# Mutations in a minibinder against a Flavobacteriales C2 domain-containing protein

The target is a C2 domain-containing protein from Flavobacteriales.

Target sequence: MTRLSAHVSLLALALLAWGCQGCGEGSGVPEVRIAQIEVMSIDPNYVEDPWGEEGTPDLYADFSVNDAPYFTSVVATESTLPQRIDLEGLTFQGVELDQTVVIRIFDEDDDSLDDIVGEVSFVPSELMFSEPVRHPLYGGYLQVDLLLSW

Starting binder sequence: QALTPEEAQASRRLRARAYRLLERAGTSEQDWRNVERQLREFFRENYPDASPALQAAFQDLLRKLRERFEKKRAQ

Modelled complex:
Amino acid sequence: MTRLSAHVSLLALALLAWGCQGCGEGSGVPEVRIAQIEVMSIDPNYVEDPWGEEGTPDLYADFSVNDAPYFTSVVATESTLPQRIDLEGLTFQGVELDQTVVIRIFDEDDDSLDDIVGEVSFVPSELMFSEPVRHPLYGGYLQVDLLLSW
Amino acid sequence: QALTPEEAQASRRLRARAYRLLERAGTSEQDWRNVERQLREFFRENYPDASPALQAAFQDLLRKLRERFEKKRAQ
């Protein structure tokens, strides 16, 4: 199955020679689409002490583009690392491709203002020519992997 | 329950915005007034038809944000 890159389908007759040709975008507008992020590590104070005694963090992600609000994820209630967060088809295109995107990870709190866990950043156009669908980002103790989709 | 899923998402966006405004602010009372004004403007512009529940959540946010500001000032 894997030899075919996913598609030695019933129409395999014509597509075997150029199965990877379909990996590129169509002829349309360039874009970067991120299906998910995965929070791989955070400050140990969020992982070890709270989880052993009280409970787990409720992580969510906030994306800004050039300091403007762009997307805020749902909460991953009772997160356990590594924690995937679905981005609901988050896409960057046009001028956004060359701007700095900042991802802030928050721990939702009912009793006080949510605490920031950390932040990472990237520029979408720097990912357009990368073959790996998984791109790690680092900020202090925070590691967030981007999971690209085609 | 107080907030719909859409309103809960709005509340999270408001909280993330509030964090950014406070992070950039200094510690004077004028700095607080600027933060509050900007957050109220953001709320009015983005949620003009906010339900009473979302309005209440926003007022609660302002209260919590003021508390965080006071902690910043004390440092």
């Amino acid at each position: 199955m894997t030899r075919l890159s996913a598609h030695v389908s019933l129409l395999a007759l014509a597509l075997l020679a150029w199965g990877c040709q379909g990996c590129g975008e169509g002829s349309g507008v360039p874009e970067v689409r991120i299906a998910q992020i995965e929070v791989m590590s955070i400050d140990p104070n969020y992982v070890e002490d709270p989880w052993g005694e009280e409970g787990t963090p409720d992580l969510y992600a906030d994306f800004s583009v050039n300091d403007a609000p762009y997307f805020t994820s749902v909460v991953a209630t009772e997160s356990t690392l590594p924690q995937r967060i679905d981005l609901e088809g988050l896409t960057f295109q046009g001028v956004e491709l060359d701007q700095t995107v900042v991802i802030r990870i928050f721990d939702e709190d009912d009793d006080s203002l949510d605490d920031i866990v950390g932040e990472v950043s990237f520029v979408p156009s720097e990912l357009m020519f990368s073959e790996p669908v998984r791109h790690p980002l680092y900020g202090g103790y925070l590691q967030v992997d981007l999971l690209l989709s085609w | 329950q107080a907030l719909t899923p859409e309103e809960a998402q709005a509340s999270r966006r408001l909280r993330a915005r509030a964090y950014r405004l406070l992070e950039r602010a200094g510690t004077s009372e004028q700095d607080w007034r600027n933060v509050e004004r900007q957050l109220r403007e953001f709320f009015r512009e983005n949620y003009p038809d906010a339900s009473p529940a979302l309005q209440a959540a926003f007022q609660d946010l302002l209260r919590k944000l003021r508390e965080r500001f006071e902690k910043k000032r004390a440092q």

Nothing here is measured: all structures and effects on binding are a model's predictions.

## Variant 1: R12F

Arg12, in the binder's first helix, lies against target Tyr60 and Val75, hydrogen-bonds to the Ser73 backbone and forms a salt bridge with Glu108. Could R12F give the binder a tighter predicted hold?

Result: No, a looser hold is predicted, with no reliable placement of the binder. Phenylalanine can supply neither polar contact, which may explain the loss.

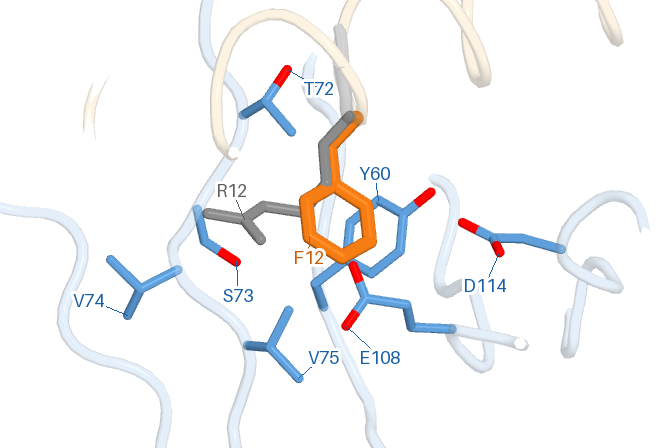
R12F overlaid on the earlier pose, with the old side chain gray, the new one orange and target residues, including Tyr60, Ser73 and Glu108, blue. In every panel, a dashed line is a polar contact in that particular model; the text follows the consensus of the predictions, so the two can differ.

## Variant 2: R17A and E23F

Binder Arg17 grazes target Pro69, while binder Glu23 sits near the target's similarly charged Glu119. Do R17A and E23F make a stronger predicted partner than the starting design?

Result: No, a weaker one is expected, and its position is uncertain. Removing a possible repulsion might have helped, so these contacts leave the decline unexplained.

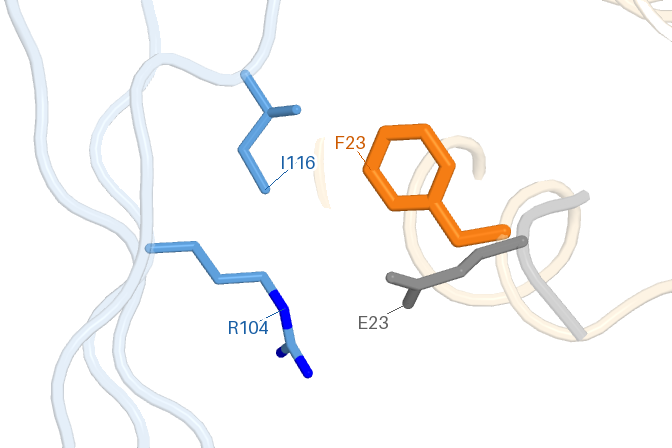
E23F beside target Arg104 and Ile116.

## Variant 3: R13G

Arg13, in the binder's first helix, rests against target Thr72. Does R13G strengthen modelled binding?

Result: Yes, predicted binding is far stronger, and this becomes the best design so far. Gly13 only brushes target Asp62 and Thr72. Binder Gln9 loses its hydrogen bond to target Ser73, and binder Arg12 its salt bridge to target Glu108. These losses do not explain the gain; perhaps shedding a bulky side chain lets the helix settle against the target's strands.

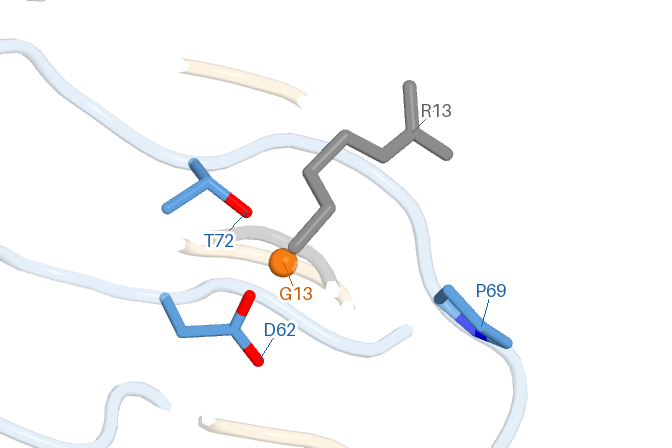
R13G with target Asp62, Pro69 and Thr72.

## Variant 4: K64E

Lys64, in the binder's third helix, hydrogen-bonds to the backbone of target Asp110 and touches Ser112 and Leu113 in the same loop. Could adding K64E tighten the predicted hold?

Result: No, the computed hold is far looser, and no dependable pose emerges. Glutamate cannot donate that hydrogen bond, and this aspartate-rich loop probably repels it.

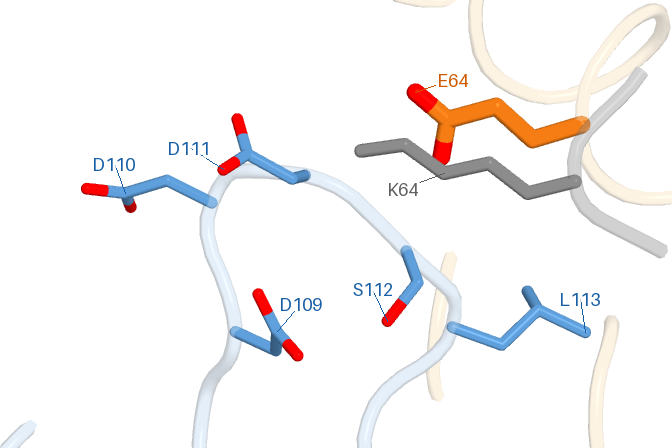
K64E beside the target loop from Asp109 to Leu113.

## Variant 5: R20K and K64I

Binder Arg20 grips target Asp67 through a salt bridge and a backbone hydrogen bond, and lies against the target's positive Arg104. Binder Lys64 holds the target's Asp110 loop. Are R20K and K64I expected to make a stronger partner than the best design so far?

Result: No, a far weaker one is predicted, without a trustworthy pose. Isoleucine lacks the charged tip that suits the loop, a plausible cause, though R20K may contribute.

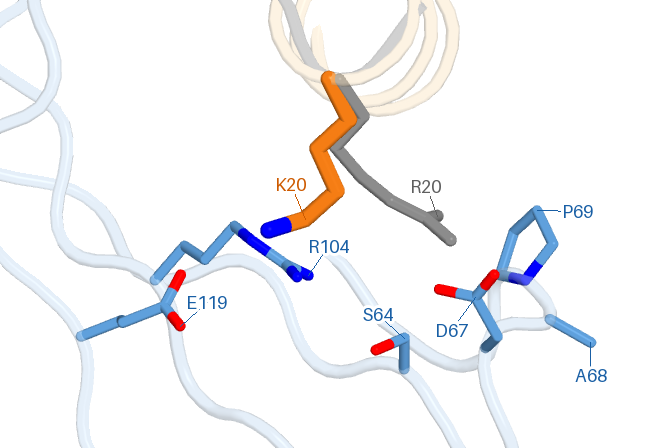
R20K overlaid on the earlier pose, near target Asp67 and Arg104.

## Variant 6: R24K

Arg24, in the binder's first helix, forms a salt bridge with target Asp67, close to target Arg104. Does R24K strengthen predicted binding?

Result: No, modelled binding stays roughly where it was, and Arg24 is retained. Lys24 keeps the salt bridge, suggesting that either positive side chain serves here.

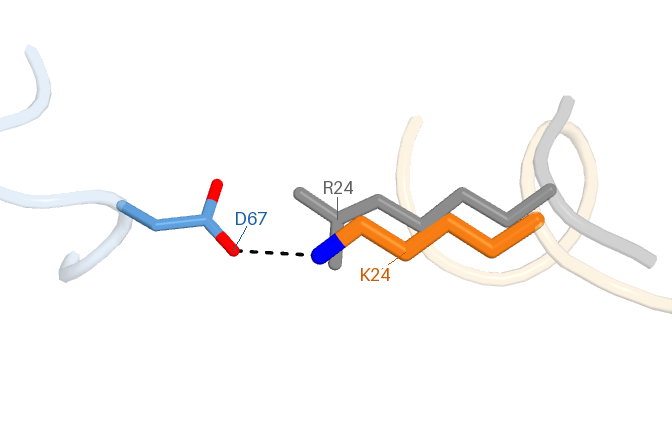
R24K with target Asp67.

## Variant 7: R15I

Arg15, in the binder's first helix, pairs with the target's acidic loop residues Glu108 and Asp114. Could R15I give a tighter modelled hold?

Result: No, the predicted hold loosens. Ile15 touches target Leu113 and Asp114 but forms no salt bridges. Binder Tyr19 gains contacts with that loop, binder Arg20 trades its bonds to target Asp67 for a salt bridge to target Asp62, and binder Phe42 leaves target Pro69. The new contacts apparently fail to repay the lost ones.

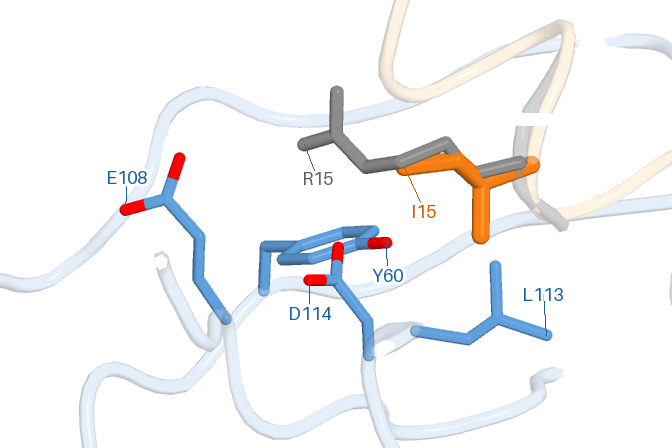
R15I among target Tyr60, Glu108, Leu113 and Asp114.

## Variant 8: Q9S

Gln9, early in the binder's first helix, leans on target Thr72 and hydrogen-bonds to its backbone. Does Q9S offer the target a stronger predicted partner?

Result: No, the model predicts a weaker one. Ser9 scarcely reaches Thr72, and binder Phe42 loses contact with target Pro69. Glutamine's length probably makes it easier to pack and hydrogen-bond at once.

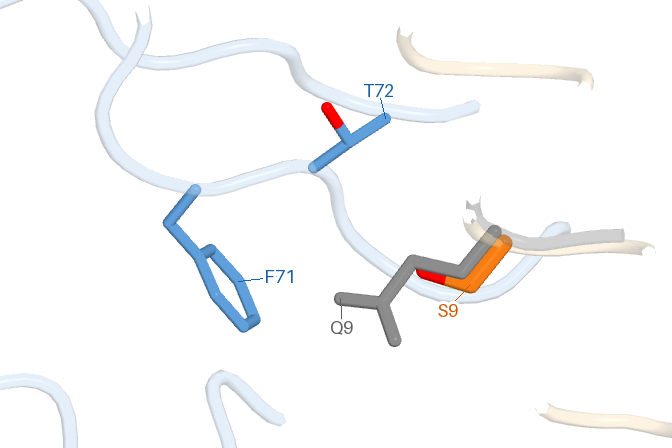
Q9S next to target Phe71 and Thr72.

## Variant 9: R20E and R68K

Binder Arg20 bonds to target Asp67. Arg68, in the binder's third helix, touches target Leu113, hydrogen-bonds to its backbone and pairs with target Asp115. Do R20E and R68K strengthen computed binding?

Result: No, predicted binding gets much weaker. Glu20 touches target Arg104 but loses Asp67, while Lys68 keeps the packing and salt bridge without the hydrogen bond. Reversing the charge near Asp67 is a likely cost, but neither mutation is tested alone.

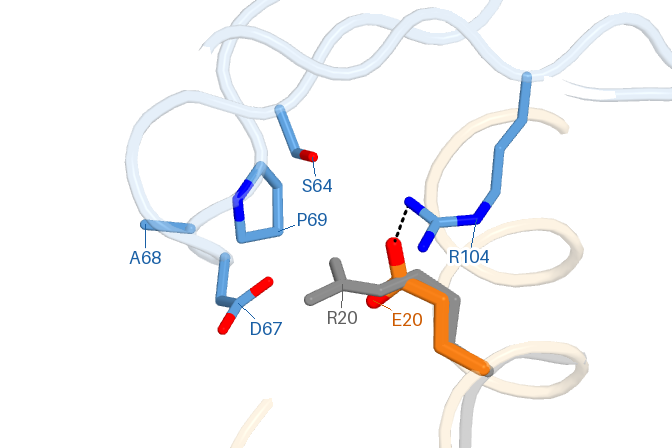
R20E near target Ser64, Asp67 and Arg104.

## Variant 10: A16R

Ala16, in the binder's first helix, sits against Asp62 and Phe106 on the target's strands. Could A16R tighten the predicted hold?

Result: No, a far looser hold is expected, and the model cannot place the binder with confidence. Although arginine could in principle pair with Asp62, there seems to be too little room for it.

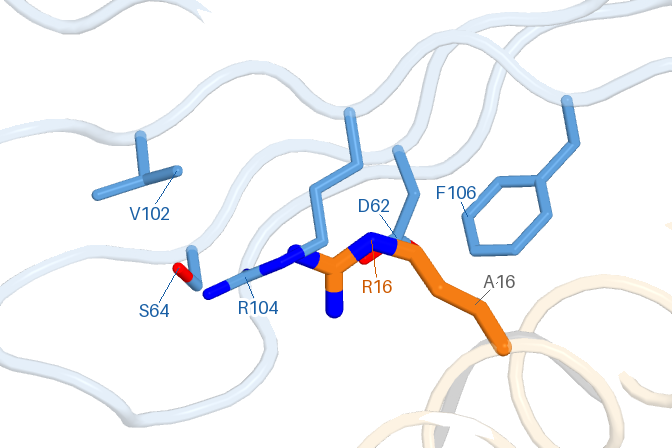
A16R overlaid on the earlier pose, with target Asp62, Arg104 and Phe106.

## Variant 11: A16E

Binder Ala16 meets target Asp62 and Phe106 with only a methyl group for a side chain. Would A16E make a stronger modelled partner than the best design so far?

Result: No, the predicted partner is far weaker, again with no reliable pose. With both charges faring badly, size is the likely shared problem, perhaps compounded here by repulsion from Asp62.

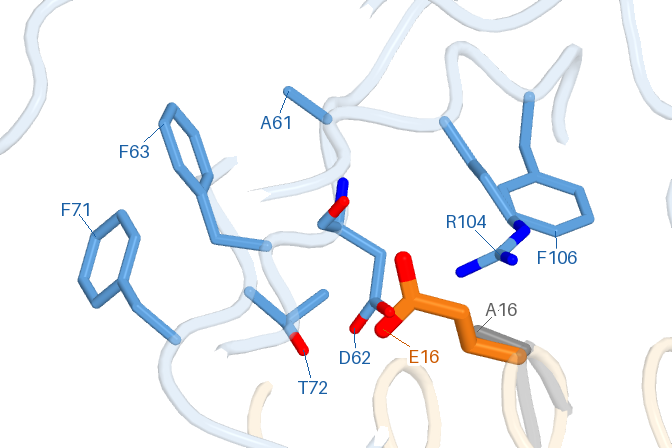
A16E overlaid on the earlier pose, with target Asp62, Thr72 and Phe106.

## Variant 12: K64N

Binder Lys64 reaches the backbone of target Asp110 while lying along target Ser112 and Leu113. Does K64N strengthen the binder's predicted grip?

Result: No, computed binding is much weaker, and the arrangement is uncertain. Asparagine can donate hydrogen bonds but is short and neutral. Together with the glutamate and isoleucine variants, this suggests that the loop favors lysine's reach and positive charge.

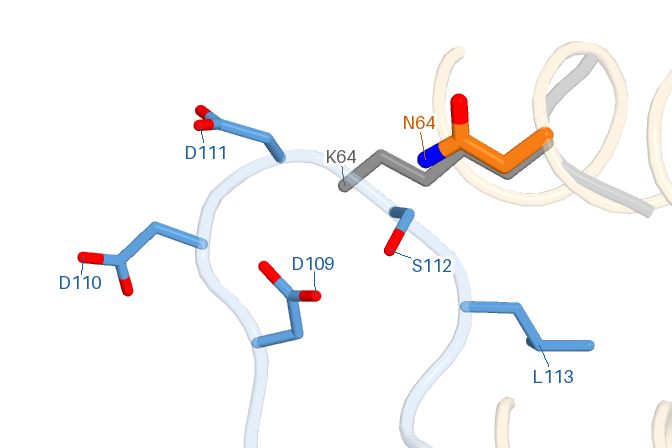
K64N beside target Asp110, Ser112 and Leu113.

## Variant 13: A16V and L65I

Binder Ala16 contacts target Asp62 and Phe106, while Leu65, in the binder's third helix, only skims target Leu113. Could A16V with L65I give a tighter computed hold?

Result: No, a looser hold is predicted. Val16 keeps alanine's partners and Ile65 rests against Leu113, but binder Phe42 separates from target Pro69. Either branched side chain might disturb how the helices sit.

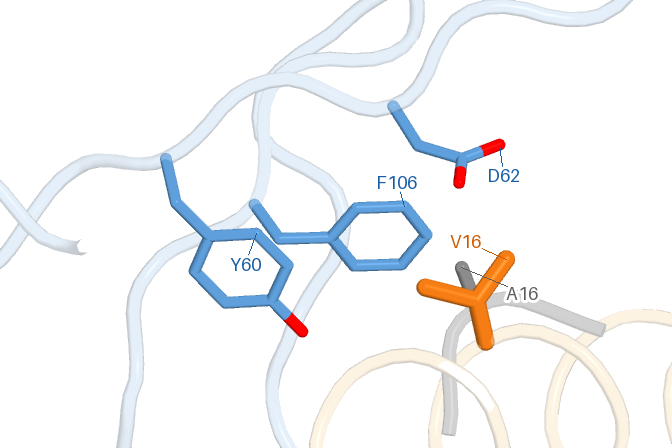
A16V with target Tyr60, Asp62 and Phe106.

## Variant 14: L65A

Binder Leu65 makes only glancing contact with target Leu113. Is L65A expected to give the target a stronger partner?

Result: Yes, a far stronger one is predicted, and L65A joins R13G in the best design so far. Ala65 itself hardly meets Leu113, but binder Arg15 and Ala18 now pack against that residue. Alanine may leave room for the target loop to nestle between the helices, which leucine and isoleucine would restrict.

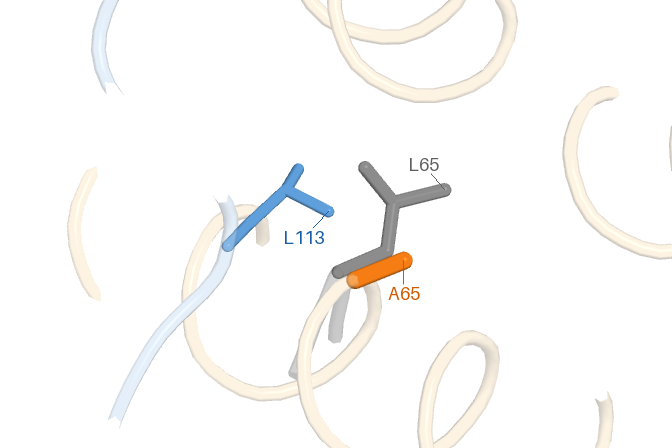
L65A beside target Leu113.

## Variant 15: Q9S and R12W

Binder Gln9 and Arg12 hydrogen-bond to the target backbone at Thr72 and Ser73, respectively, and Arg12 also lies against target Tyr60, Val74 and Val75. Do Q9S and R12W strengthen predicted binding?

Result: No, modelled binding gets far weaker. Ser9 keeps its hydrogen bond this time. Trp12 retains the packing but loses the Ser73 bond, and binder Arg15 slips off target Leu113. As with R12F, an aromatic ring seems a poor substitute for arginine, though Q9S also hurts by itself in the earlier design.

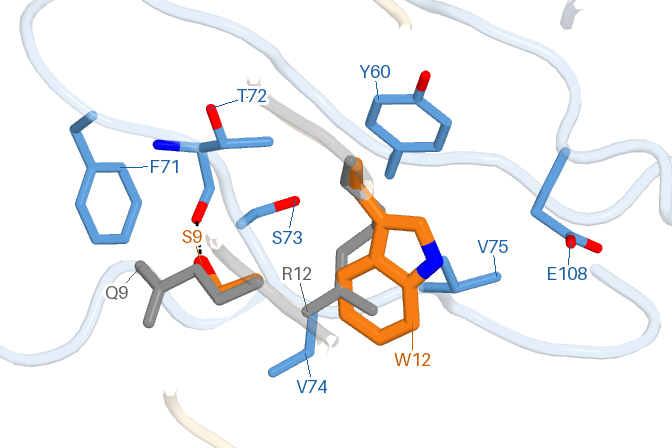
R12W and Q9S with target Tyr60, Thr72, Ser73 and Val75.

## Variant 16: R12A and R24Y

Binder Arg12 covers target Tyr60 and the stretch from Ser73 to Val75, while binder Arg24 pairs with target Asp67. Could R12A with R24Y tighten the modelled hold?

Result: No, the predicted hold is far looser, and the binder shifts. Ala12 just grazes target Tyr60 and Thr72, and Tyr24 finds no consistent partner. Binder Arg15 leaves target Leu113, and binder Arg20 loses its hydrogen bond to the Asp67 backbone. Removing two anchors probably unseats the first helix.

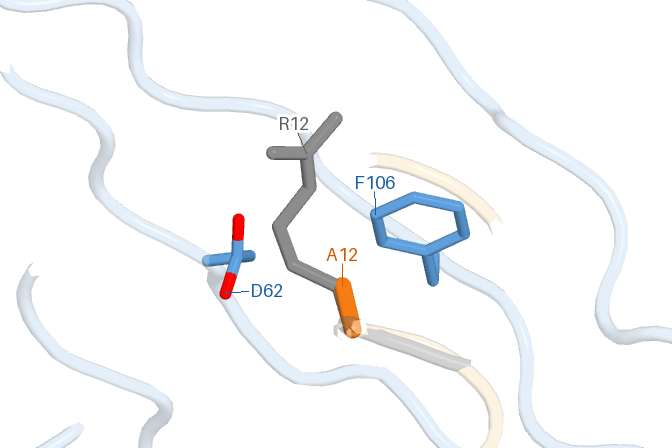
R12A with the old binder overlaid on the new pose, near target Asp62 and Phe106.

## Variant 17: R17L and Y19H

In the binder's first helix, Arg17 brushes target Pro69, and Tyr19 lies against target Phe106 and Ile116. Do R17L and Y19H make a stronger predicted partner than the best design so far?

Result: Yes, a stronger one is predicted, and both mutations are kept. Leu17 still only brushes Pro69, and His19 touches the same hydrophobic pair. The smaller ring may fit more comfortably, but the contacts neither explain the gain nor show which mutation supplies it.

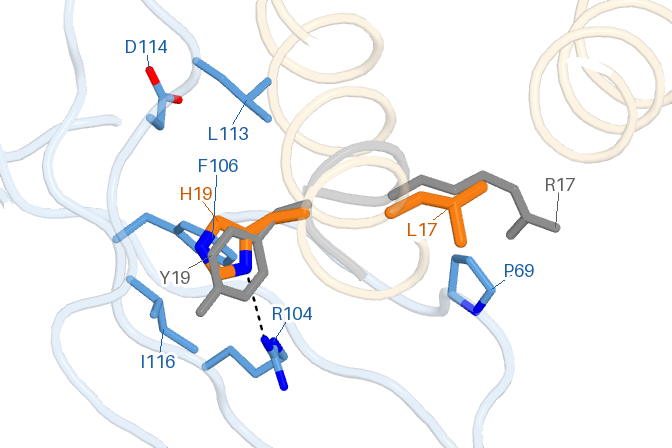
Y19H and R17L with target Pro69, Phe106 and Ile116.

## The final design: R13G, R17L, Y19H and L65A

Variant 17 is the best overall, with a confidently modelled interface and far better predicted binding than the start.

Final binder sequence: QALTPEEAQASRGLRALAHRLLERAGTSEQDWRNVERQLREFFRENYPDASPALQAAFQDLLRKARERFEKKRAQ

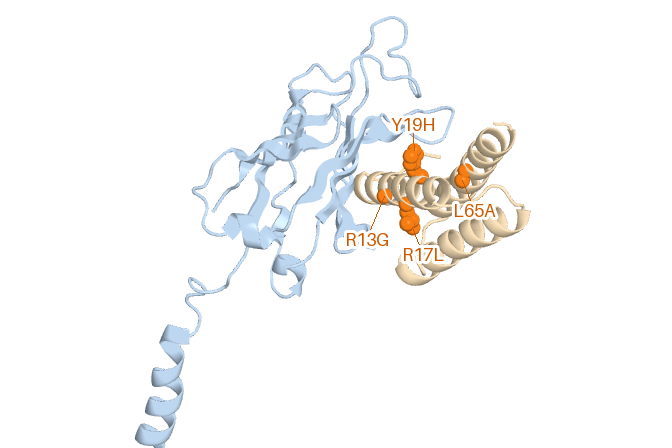
The final complex, with the target pale blue, the binder pale orange and side chains that differ from the start as orange spheres.

## What this target wants from a binder

The predictions favor long, positive side chains facing the target's acidic loops. Binder Arg15 pairs with target Glu108 and Asp114, and binder Arg20 and Arg24 with target Asp67, although lysine does about as well at position 24. From the binder's third helix, Lys64 and Arg68 hold the target stretch from Asp110 to Asp115. Binder Gln9 and Arg12 add hydrogen bonds to the target backbone at Thr72 and Ser73.

Among these anchors, the predictions favor small binder residues: glycine at 13 and alanine at 16 and 65. A ring at binder position 19 covers target Phe106 and Ile116, and Phe42, in the binder's second helix, rests on target Pro69.

The changes to avoid, by these predictions, are enlarging binder Ala16, replacing Lys64, shortening Gln9, exchanging Arg12 or Arg15 for hydrophobic residues and, less certainly, putting an acid at position 20. The largest predicted gains come from trimming bulky side chains that make no polar bond to the target.